The starting design is a 79-residue minibinder modelled against a PaaI family thioesterase from Bacillaceae.

Target: MSSLLQMERKISDDDCEITIPISPLLYNTLHIVHGGMTATLLDTAMGVLANSLVPEGYGAVTTQLNINYIAAGIGEHMVCTAKMEHKGSKTLVLSAEIHRSDGVKIAIGTGSFLVIEKKI

Starting binder: SEFTLYFDLEDLEGVPIEITIRLRRKISKKKRKNAIRAAIDVVRSRVKSFESDPGSYALVQFFRDLIKALPEELEEEEN

Predicted structure:
């Protein structure tokens, strides 16, 4: 909980939080969380938030994703928190961080999203 | 107020896996469904990225199970 409060209370207004237990299904061959899982968690948290920010009839699709891996994904669970950095008419820029259950940051990411009209 | 999803999945050994997604902003039920479908689309895209890599087999199976569980949650919330 305290690691989720590292930011100002703005997290409660415009964020998306995903909590997932760390399980052997998520491991790479070195028994740490697979980089692909880390990437997916960041992209998903940002994508959910981005798509909640666009008008009905529109979607937001990832156009760029940058990830920095910081520490090994170990422990009991991970928490990914995404926040909005910039909201324009056609573009969104979001960021996200993943912390493991002991508070250590395992990865950070930024994402650019394009606002598109959904077609039937 | 805030939007939370819980998924009660099991791994291949039957160990429970609980995933929560919290979206703190208030949104309509329709936008909530669309945001959850965006999560499905992200996971599906990642499955395609990894499905031909034998080193990612367990992770791909986990993503496929998650995709199957997400539509069931959406249908329950519509009521």
């Amino acid at each position: 909980m305290s690691s989720l409060l590292q930011m100002e209370r703005k997290i409660s207004d415009d964020d998306c939080e995903i909590t997932i237990p760390i399980s052997p299904l998520l491991y790479n061959t070195l028994h740490i969380v697979h980089g692909g899982m880390t990437a997916t968690l960041l992209d998903t948290a940002m994508g959910v938030l981005a798509n909640s920010l666009v008008p009905e009839g529109y979607g937001a699709v990832t156009t760029q994703l940058n990830i920095n891996y910081i520490a090994a994904g170990i422990g009991e669970h991970m928490v990914c928190t995404a926040k909005m950095e910039h909201k324009g008419s056609k573009t969104l820029v979001l960021s996200a961080e993943i912390h493991r259950s002991d508070g250590v940051k395992i990865a950070i990411g930024t994402g650019s999203f394009l606002v598109i009209e959904k077609k039937i | 107020s805030e939007f939370t999803l819980y998924f009660d999945l099991e791994d291949l050994e039957g160990v429970p896996i609980e995933i929560t997604i919290r979206l703190r902003r208030k949104i309509s039920k329709k936008k909530r469904k669309n945001a959850i479908r965006a999560a499905i689309d992200v996971v599906r895209s990642r499955v395609k990225s990894f499905e031909s890599d034998p080193g990612s087999y367990a992770l791909v199976q986990f993503f496929r199970d998650l995709i199957k569980a997400l539509p069931e949650e959406l249908e329950e919330e519509e009521n």

The binder's second strand pairs with the target's edge around Glu17 and Thr19. Its first helix lies along the target helix carrying Thr40, Asp43 and Thr44, and its second helix covers the target's Leu25, Leu26 and Met37. Every structure and binding effect described here is computed, not measured.

## Trial 1: K31E

Binder Lys31, in the first helix, hydrogen-bonds to the backbone of target Val54 and rests against Glu56. With K31E, the predicted complex seems more loosely bound. The variant has no reliable pose, but glutamate cannot donate that hydrogen bond and would probably repel Glu56.

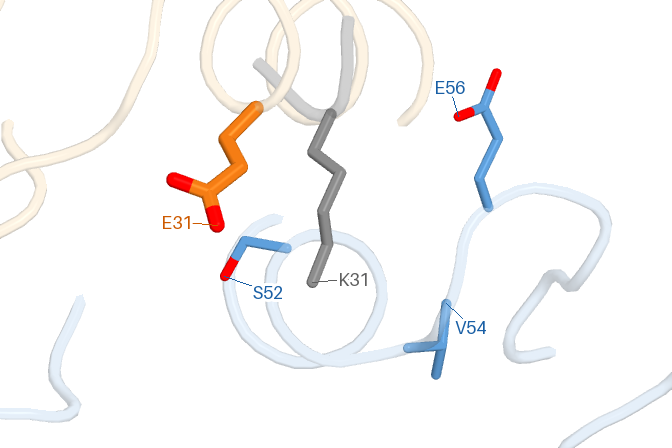
K31E beside target Ser52, Val54 and Glu56, with the old side chain gray, the new one orange and the target's residues blue. Here and below, any dashes link polar atoms that lie close in one sampled model; the description keeps to bonds found in a majority of the models.

## Trial 2: F62M

Binder Phe62, in the second helix, packs against target Ile20, Leu25 and Leu26. The computed verdict on F62M is detrimental. The model cannot place this variant confidently; presumably a slim, flexible methionine covers that hydrophobic patch less well than a ring.

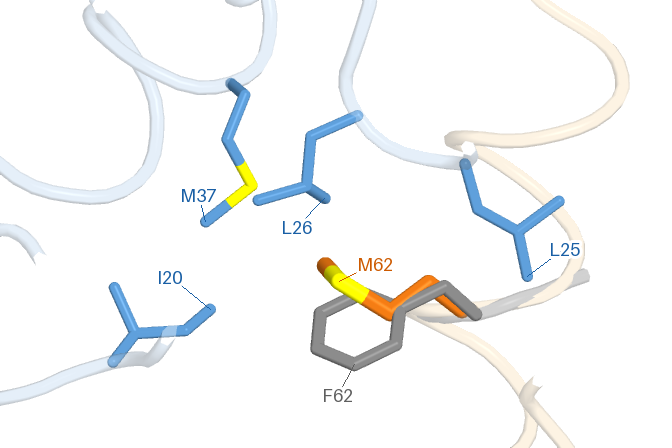
F62M with target Ile20, Leu25, Leu26 and Met37.

## Trial 3: I19S

Binder Ile19 sits in the pairing strand, against target Ile20. Per the model, I19S moves binding downward. No dependable pose emerges, though a small polar serine would likely give up both the hydrophobic contact and isoleucine's preference for strands.

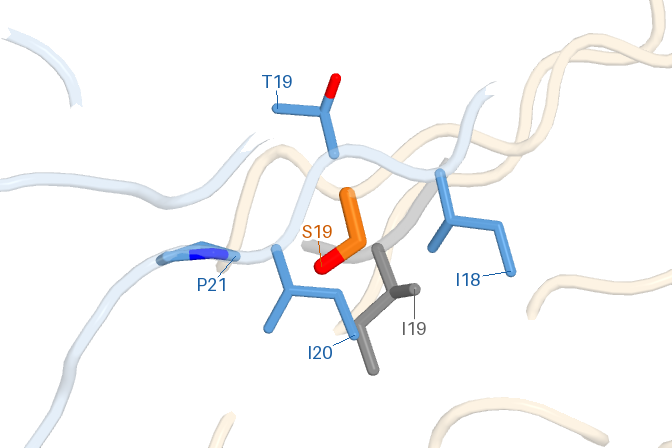
I19S near target Ile18, Thr19, Ile20 and Pro21.

## Trial 4: R22K and L23I

Further along the strand, binder Arg22 makes a backbone hydrogen bond and a salt bridge with target Glu17, while Leu23 touches Cys16, Leu49 and Ser52. With both changes, predicted binding stays about level, and neither is kept. Lys22 retains the backbone bond and leans on Glu17 without the salt bridge; Ile23 shifts to target Val48. That salt bridge looks dispensable.

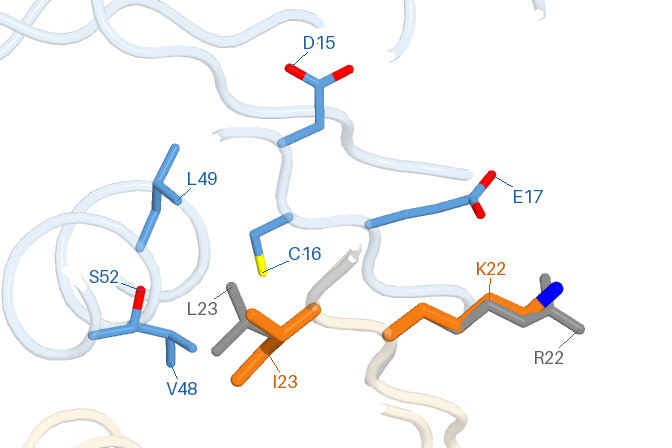
R22K and L23I with target Asp15, Cys16, Glu17, Val48, Leu49 and Ser52.

## Trial 5: I21Y

Binder Ile21, midway along the strand, packs on target Ile18. With I21Y, the modelled complex seems far more loosely bound. There is no trustworthy pose to inspect, but tyrosine may be too bulky and polar for this spot.

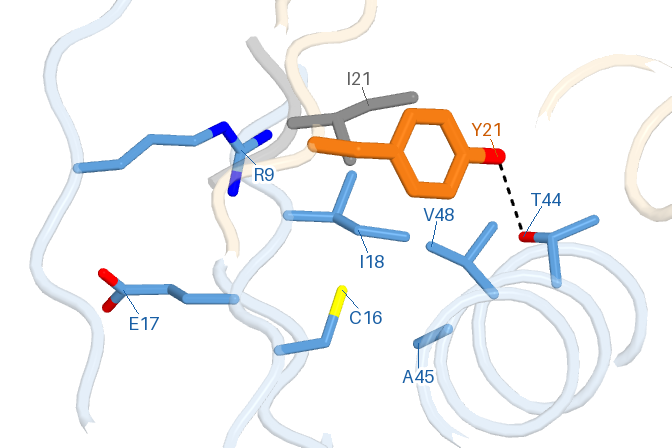
I21Y among target residues including Cys16, Ile18, Thr44 and Val48.

## Trial 6: R22L, R24M and K30L

Binder Arg22 pairs with target Glu17, Arg24 in the following loop bonds to the backbone of Asp15 and packs against it, and Lys30 grazes Glu56. The predicted effect of replacing them together is severely detrimental, and the docking becomes uncertain. Stripping positive charge from an acidic neighborhood is a plausible cause, though no single change can be blamed.

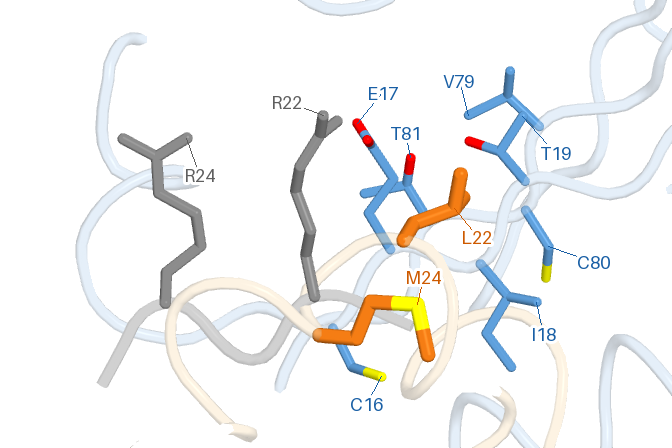
R22L and R24M near target Cys16, Glu17, Ile18 and Thr19, with the variant laid onto the earlier design's pose.

## Trial 7: F50A

Binder Phe50, late in the first helix, lies against target Gly36. Modelled binding falls with F50A, and no firm pose is found. Glycine leaves backbone exposed for a ring to cover, and alanine probably cannot reach it.

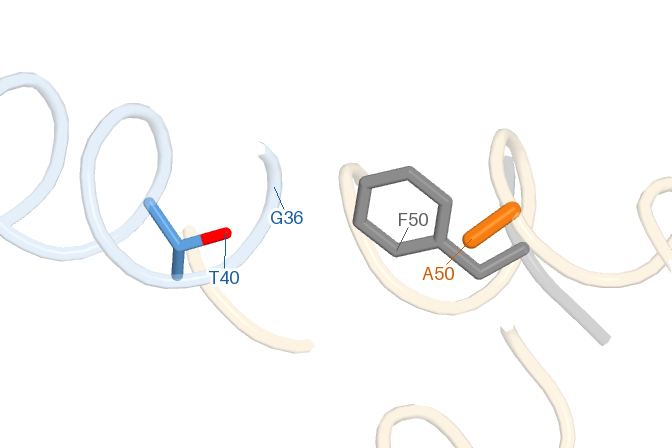
F50A with target Gly36 and Thr40.

## Trial 8: R46Q and G55E

Binder Arg46, in the first helix, packs on target Thr40 and forms a salt bridge with Asp43; Gly55, in the loop between the helices, only brushes His34. Together the changes improve predicted binding, and this variant becomes the current lead. Gln46 keeps the Thr40 contact without the salt bridge, Glu55 reaches target Thr29, and binder Phe50 now also meets His34. The added packing may explain the gain, but neither change is tested alone.

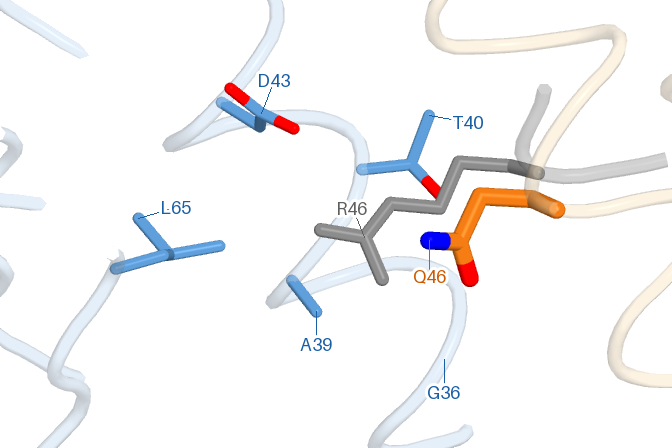
R46Q with target Gly36, Ala39, Thr40, Asp43 and Leu65.

## Trial 9: R25V and A35R

In the current lead, binder loop residue Arg25 forms a salt bridge with target Asp14, bonds to the backbone of Ser52 and packs on Ser52 and Leu53. Ala35, in the first helix, touches target Val48. With both replaced, the computed complex seems much looser and has no convincing pose. Valine cannot make arginine's polar contacts, and arginine may crowd alanine's space; either could be responsible.

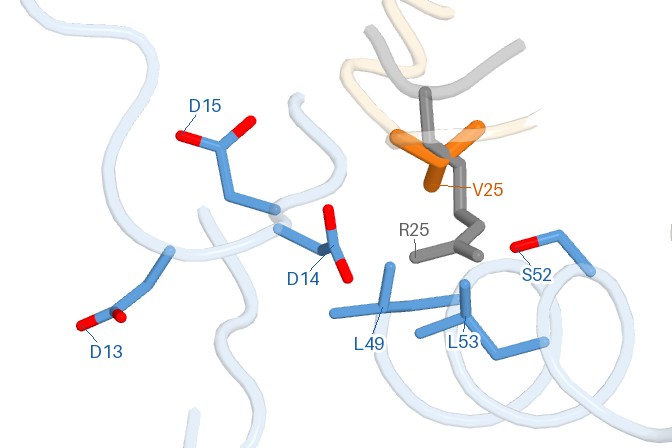
R25V with target Asp13, Asp14, Asp15, Leu49, Ser52 and Leu53.

## Trial 10: K30Q

Binder Lys30, near the start of the first helix, makes only glancing contact with target Glu56. The model finds K30Q inconsequential for binding, and it is not carried forward. Gln30 is equally peripheral, although binder Lys31 picks up target Pro55. The charge here appears to matter little.

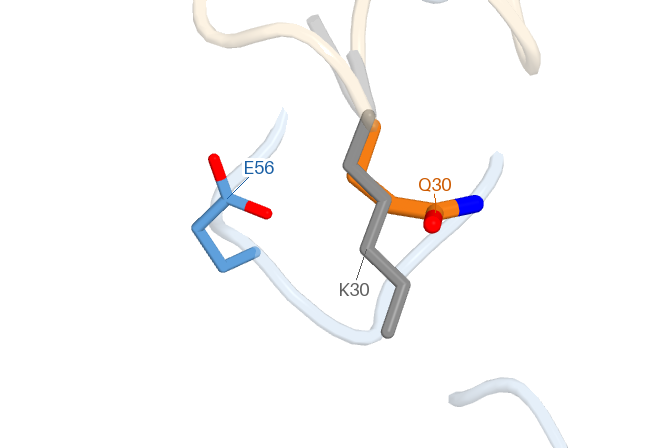
K30Q beside target Glu56.

## Trial 11: F3L, I19V and S45K

Binder Phe3, in the first strand, and Ser45, in the first helix, have no steady target contact, while Ile19 packs on target Ile20. Predicted binding moves upward, and all three changes enter the current lead. Leu3 just reaches target Val48, Val19 still meets Ile20, Lys45 has no stable partner, and binder Lys31 gains Pro55. These contacts do not clearly explain the improvement. Unlike serine, however, valine preserves a branched hydrophobic side chain at position 19.

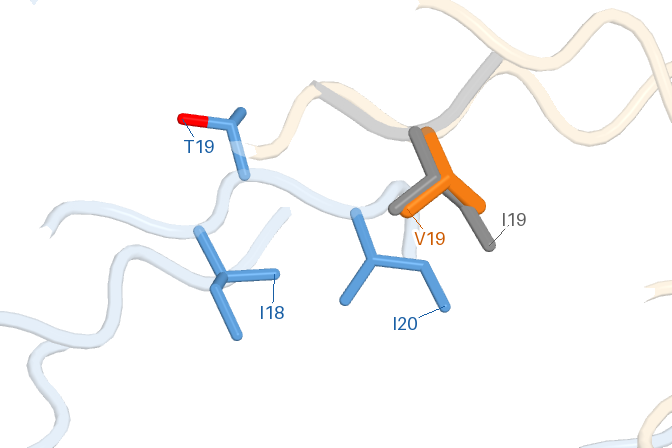
I19V with target Ile18, Thr19 and Ile20.

## Trial 12: T20L, R22A and V42L

Binder Thr20 and Arg22 pair through their backbones with target Thr19 and Glu17, and Val42, in the first helix, packs on Thr40, Asp43 and Thr44. Against the current lead, computed binding deteriorates sharply, leaving no credible pose. Leucine and alanine may support the strand less well, or Leu42 may fit poorly between the helices; the trial cannot separate these possibilities.

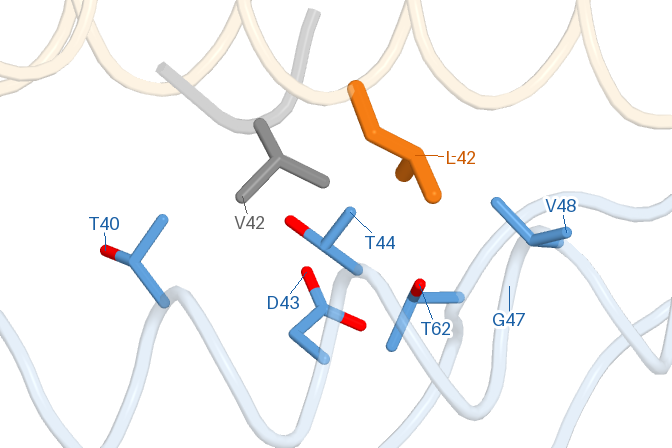
V42L near target Thr40, Asp43, Thr44, Gly47 and Val48.

## Trial 13: V43F

Binder Val43, in the first helix, scarcely reaches target Thr40 and Thr44. With V43F, the predicted complex seems more tightly bound, giving a new current lead. Phe43 packs on both threonines, probably filling space that valine left open. Elsewhere, binder Leu23 gains target Val48, Arg24 packs on Asp15 and Gln46 bonds to the backbone of Gly36, while binder Ile27 loses Ser52.

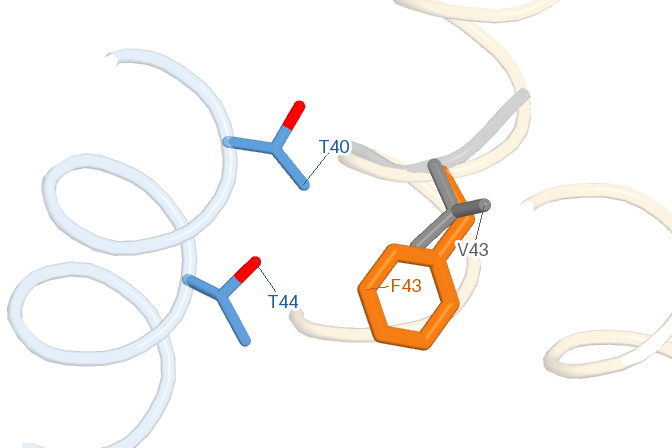
V43F with target Thr40 and Thr44.

## Trial 14: K30Q and S56A

Binder Lys30 skims target Glu56 and Gly57, and Ser56, in the loop between the helices, hydrogen-bonds to target His34. The pair makes little difference to modelled binding, so the current lead stands. Gln30 and Ala56 only brush Glu56 and His34, respectively. The serine's bond is gone, as are the contacts of binder Arg24 (packing on Asp15), Lys31 (with Pro55) and Asn34 (with Lys118), suggesting that these contribute little.

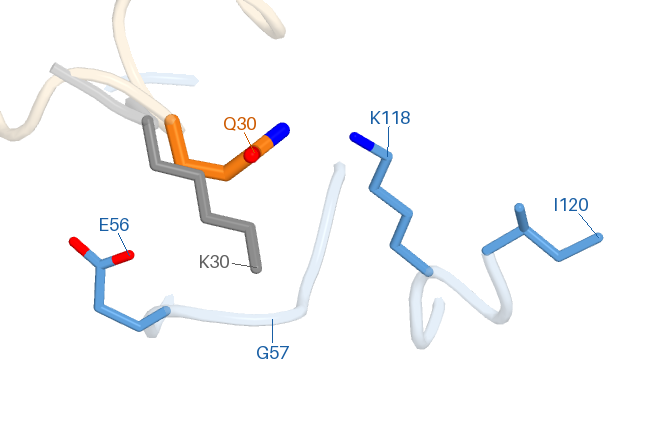
K30Q with target Glu56, Gly57, Lys118 and Ile120.

## Trial 15: L23F and R24K

Binder Leu23 packs on target Val48, Leu49 and Ser52, while Arg24 holds Asp15 and forms a salt bridge with Glu17. Per the model, binding drops steeply with these changes. Phe23 touches Cys16, Val48 and Ser52 but not Leu49, and Lys24 moves its salt bridge to Asp15, with binder Arg22 taking over Glu17. Binder Ser28 and Lys31 lose their hydrogen bonds to target Glu56 and Val54, and Ile17 loses Leu25. The larger ring may be displacing the binder, though the lysine could contribute too.

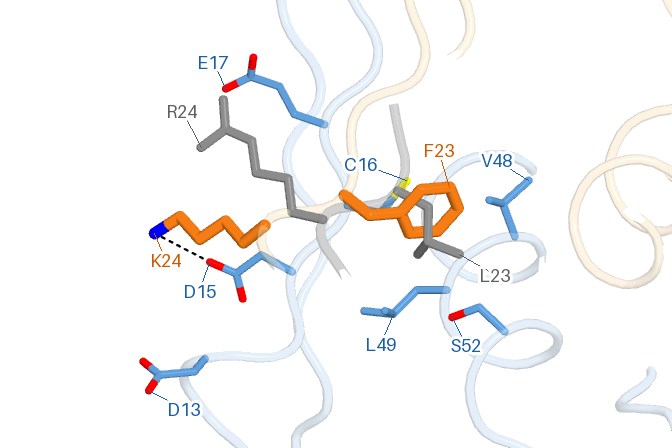
L23F and R24K near target Asp15, Cys16, Glu17, Val48, Leu49 and Ser52.

## Trial 16: K31Q, V42I and Q46Y

Binder Lys31 bonds to the backbones of target Ser52 and Val54 and packs on Pro55 and Glu56. Val42 touches target Thr40, Asp43 and Thr44, and Gln46 hydrogen-bonds to Gly36 and Thr40. Predicted binding persists essentially unchanged, and the changes are not kept. Gln31 holds only Ser52, Ile42 retains Asp43 and Thr44, and Tyr46 packs on Ala39, Thr40 and Asp43, hydrogen-bonding to the last. Gains and losses may cancel. Unlike glutamate, glutamine at position 31 can still donate a hydrogen bond and brings no negative charge.

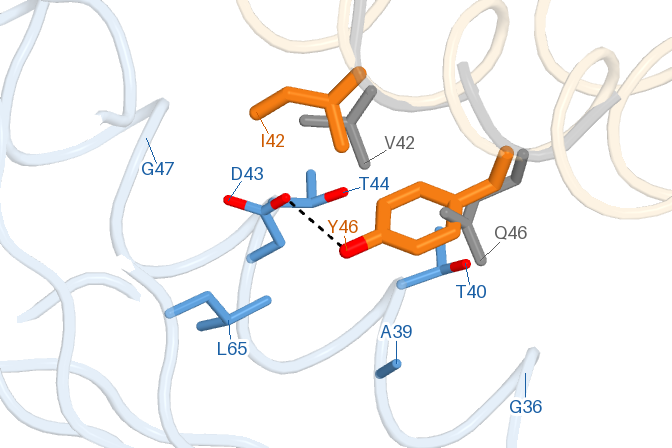
V42I and Q46Y with target Gly36, Ala39, Thr40, Asp43 and Thr44.

## What this target wants

The best design comes from trial 13 and carries F3L, I19V, V43F, S45K, R46Q and G55E. It is predicted to bind far better than the start, with a confidently modelled interface in which binder Lys45 now forms a salt bridge with target Asp43.

Final binder: SELTLYFDLEDLEGVPIEVTIRLRRKISKKKRKNAIRAAIDVFRKQVKSFESDPESYALVQFFRDLIKALPEELEEEEN

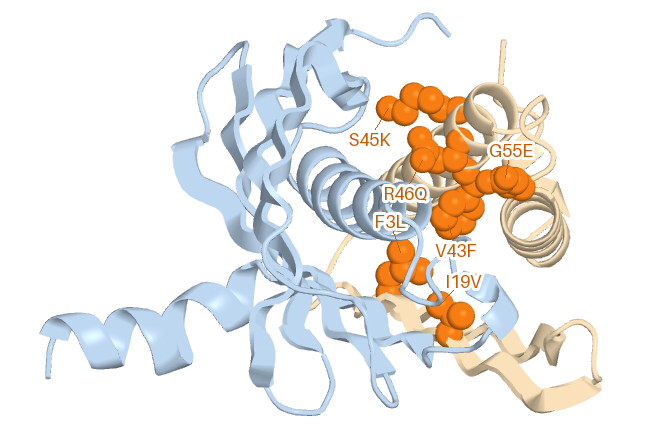
The final complex, with the target pale blue, the binder pale orange and side chains that differ from the start as orange spheres.

The predictions favor a binder strand paired with target Asp15, Glu17 and Thr19, carrying branched aliphatic side chains at binder positions 19, 21 and 23. Serine at 19 and tyrosine at 21 are disfavored, and phenylalanine at 23 is suspect.

They also favor aromatic rings at binder position 43 over target Thr40 and Thr44, at 50 over His34 and Gly36, and at 62 over Ile20, Leu25 and Leu26. Smaller side chains fare less well at each. Binder position 46 accommodates neutral polar residues, and Val42 sits well against the target helix.

Near the target's acidic residues, the predictions favor keeping binder Arg24 and Arg25, although these were altered only in combinations, and a hydrogen-bond donor at 31, where glutamate is best avoided. Binder positions 30 and 56 appear more forgiving.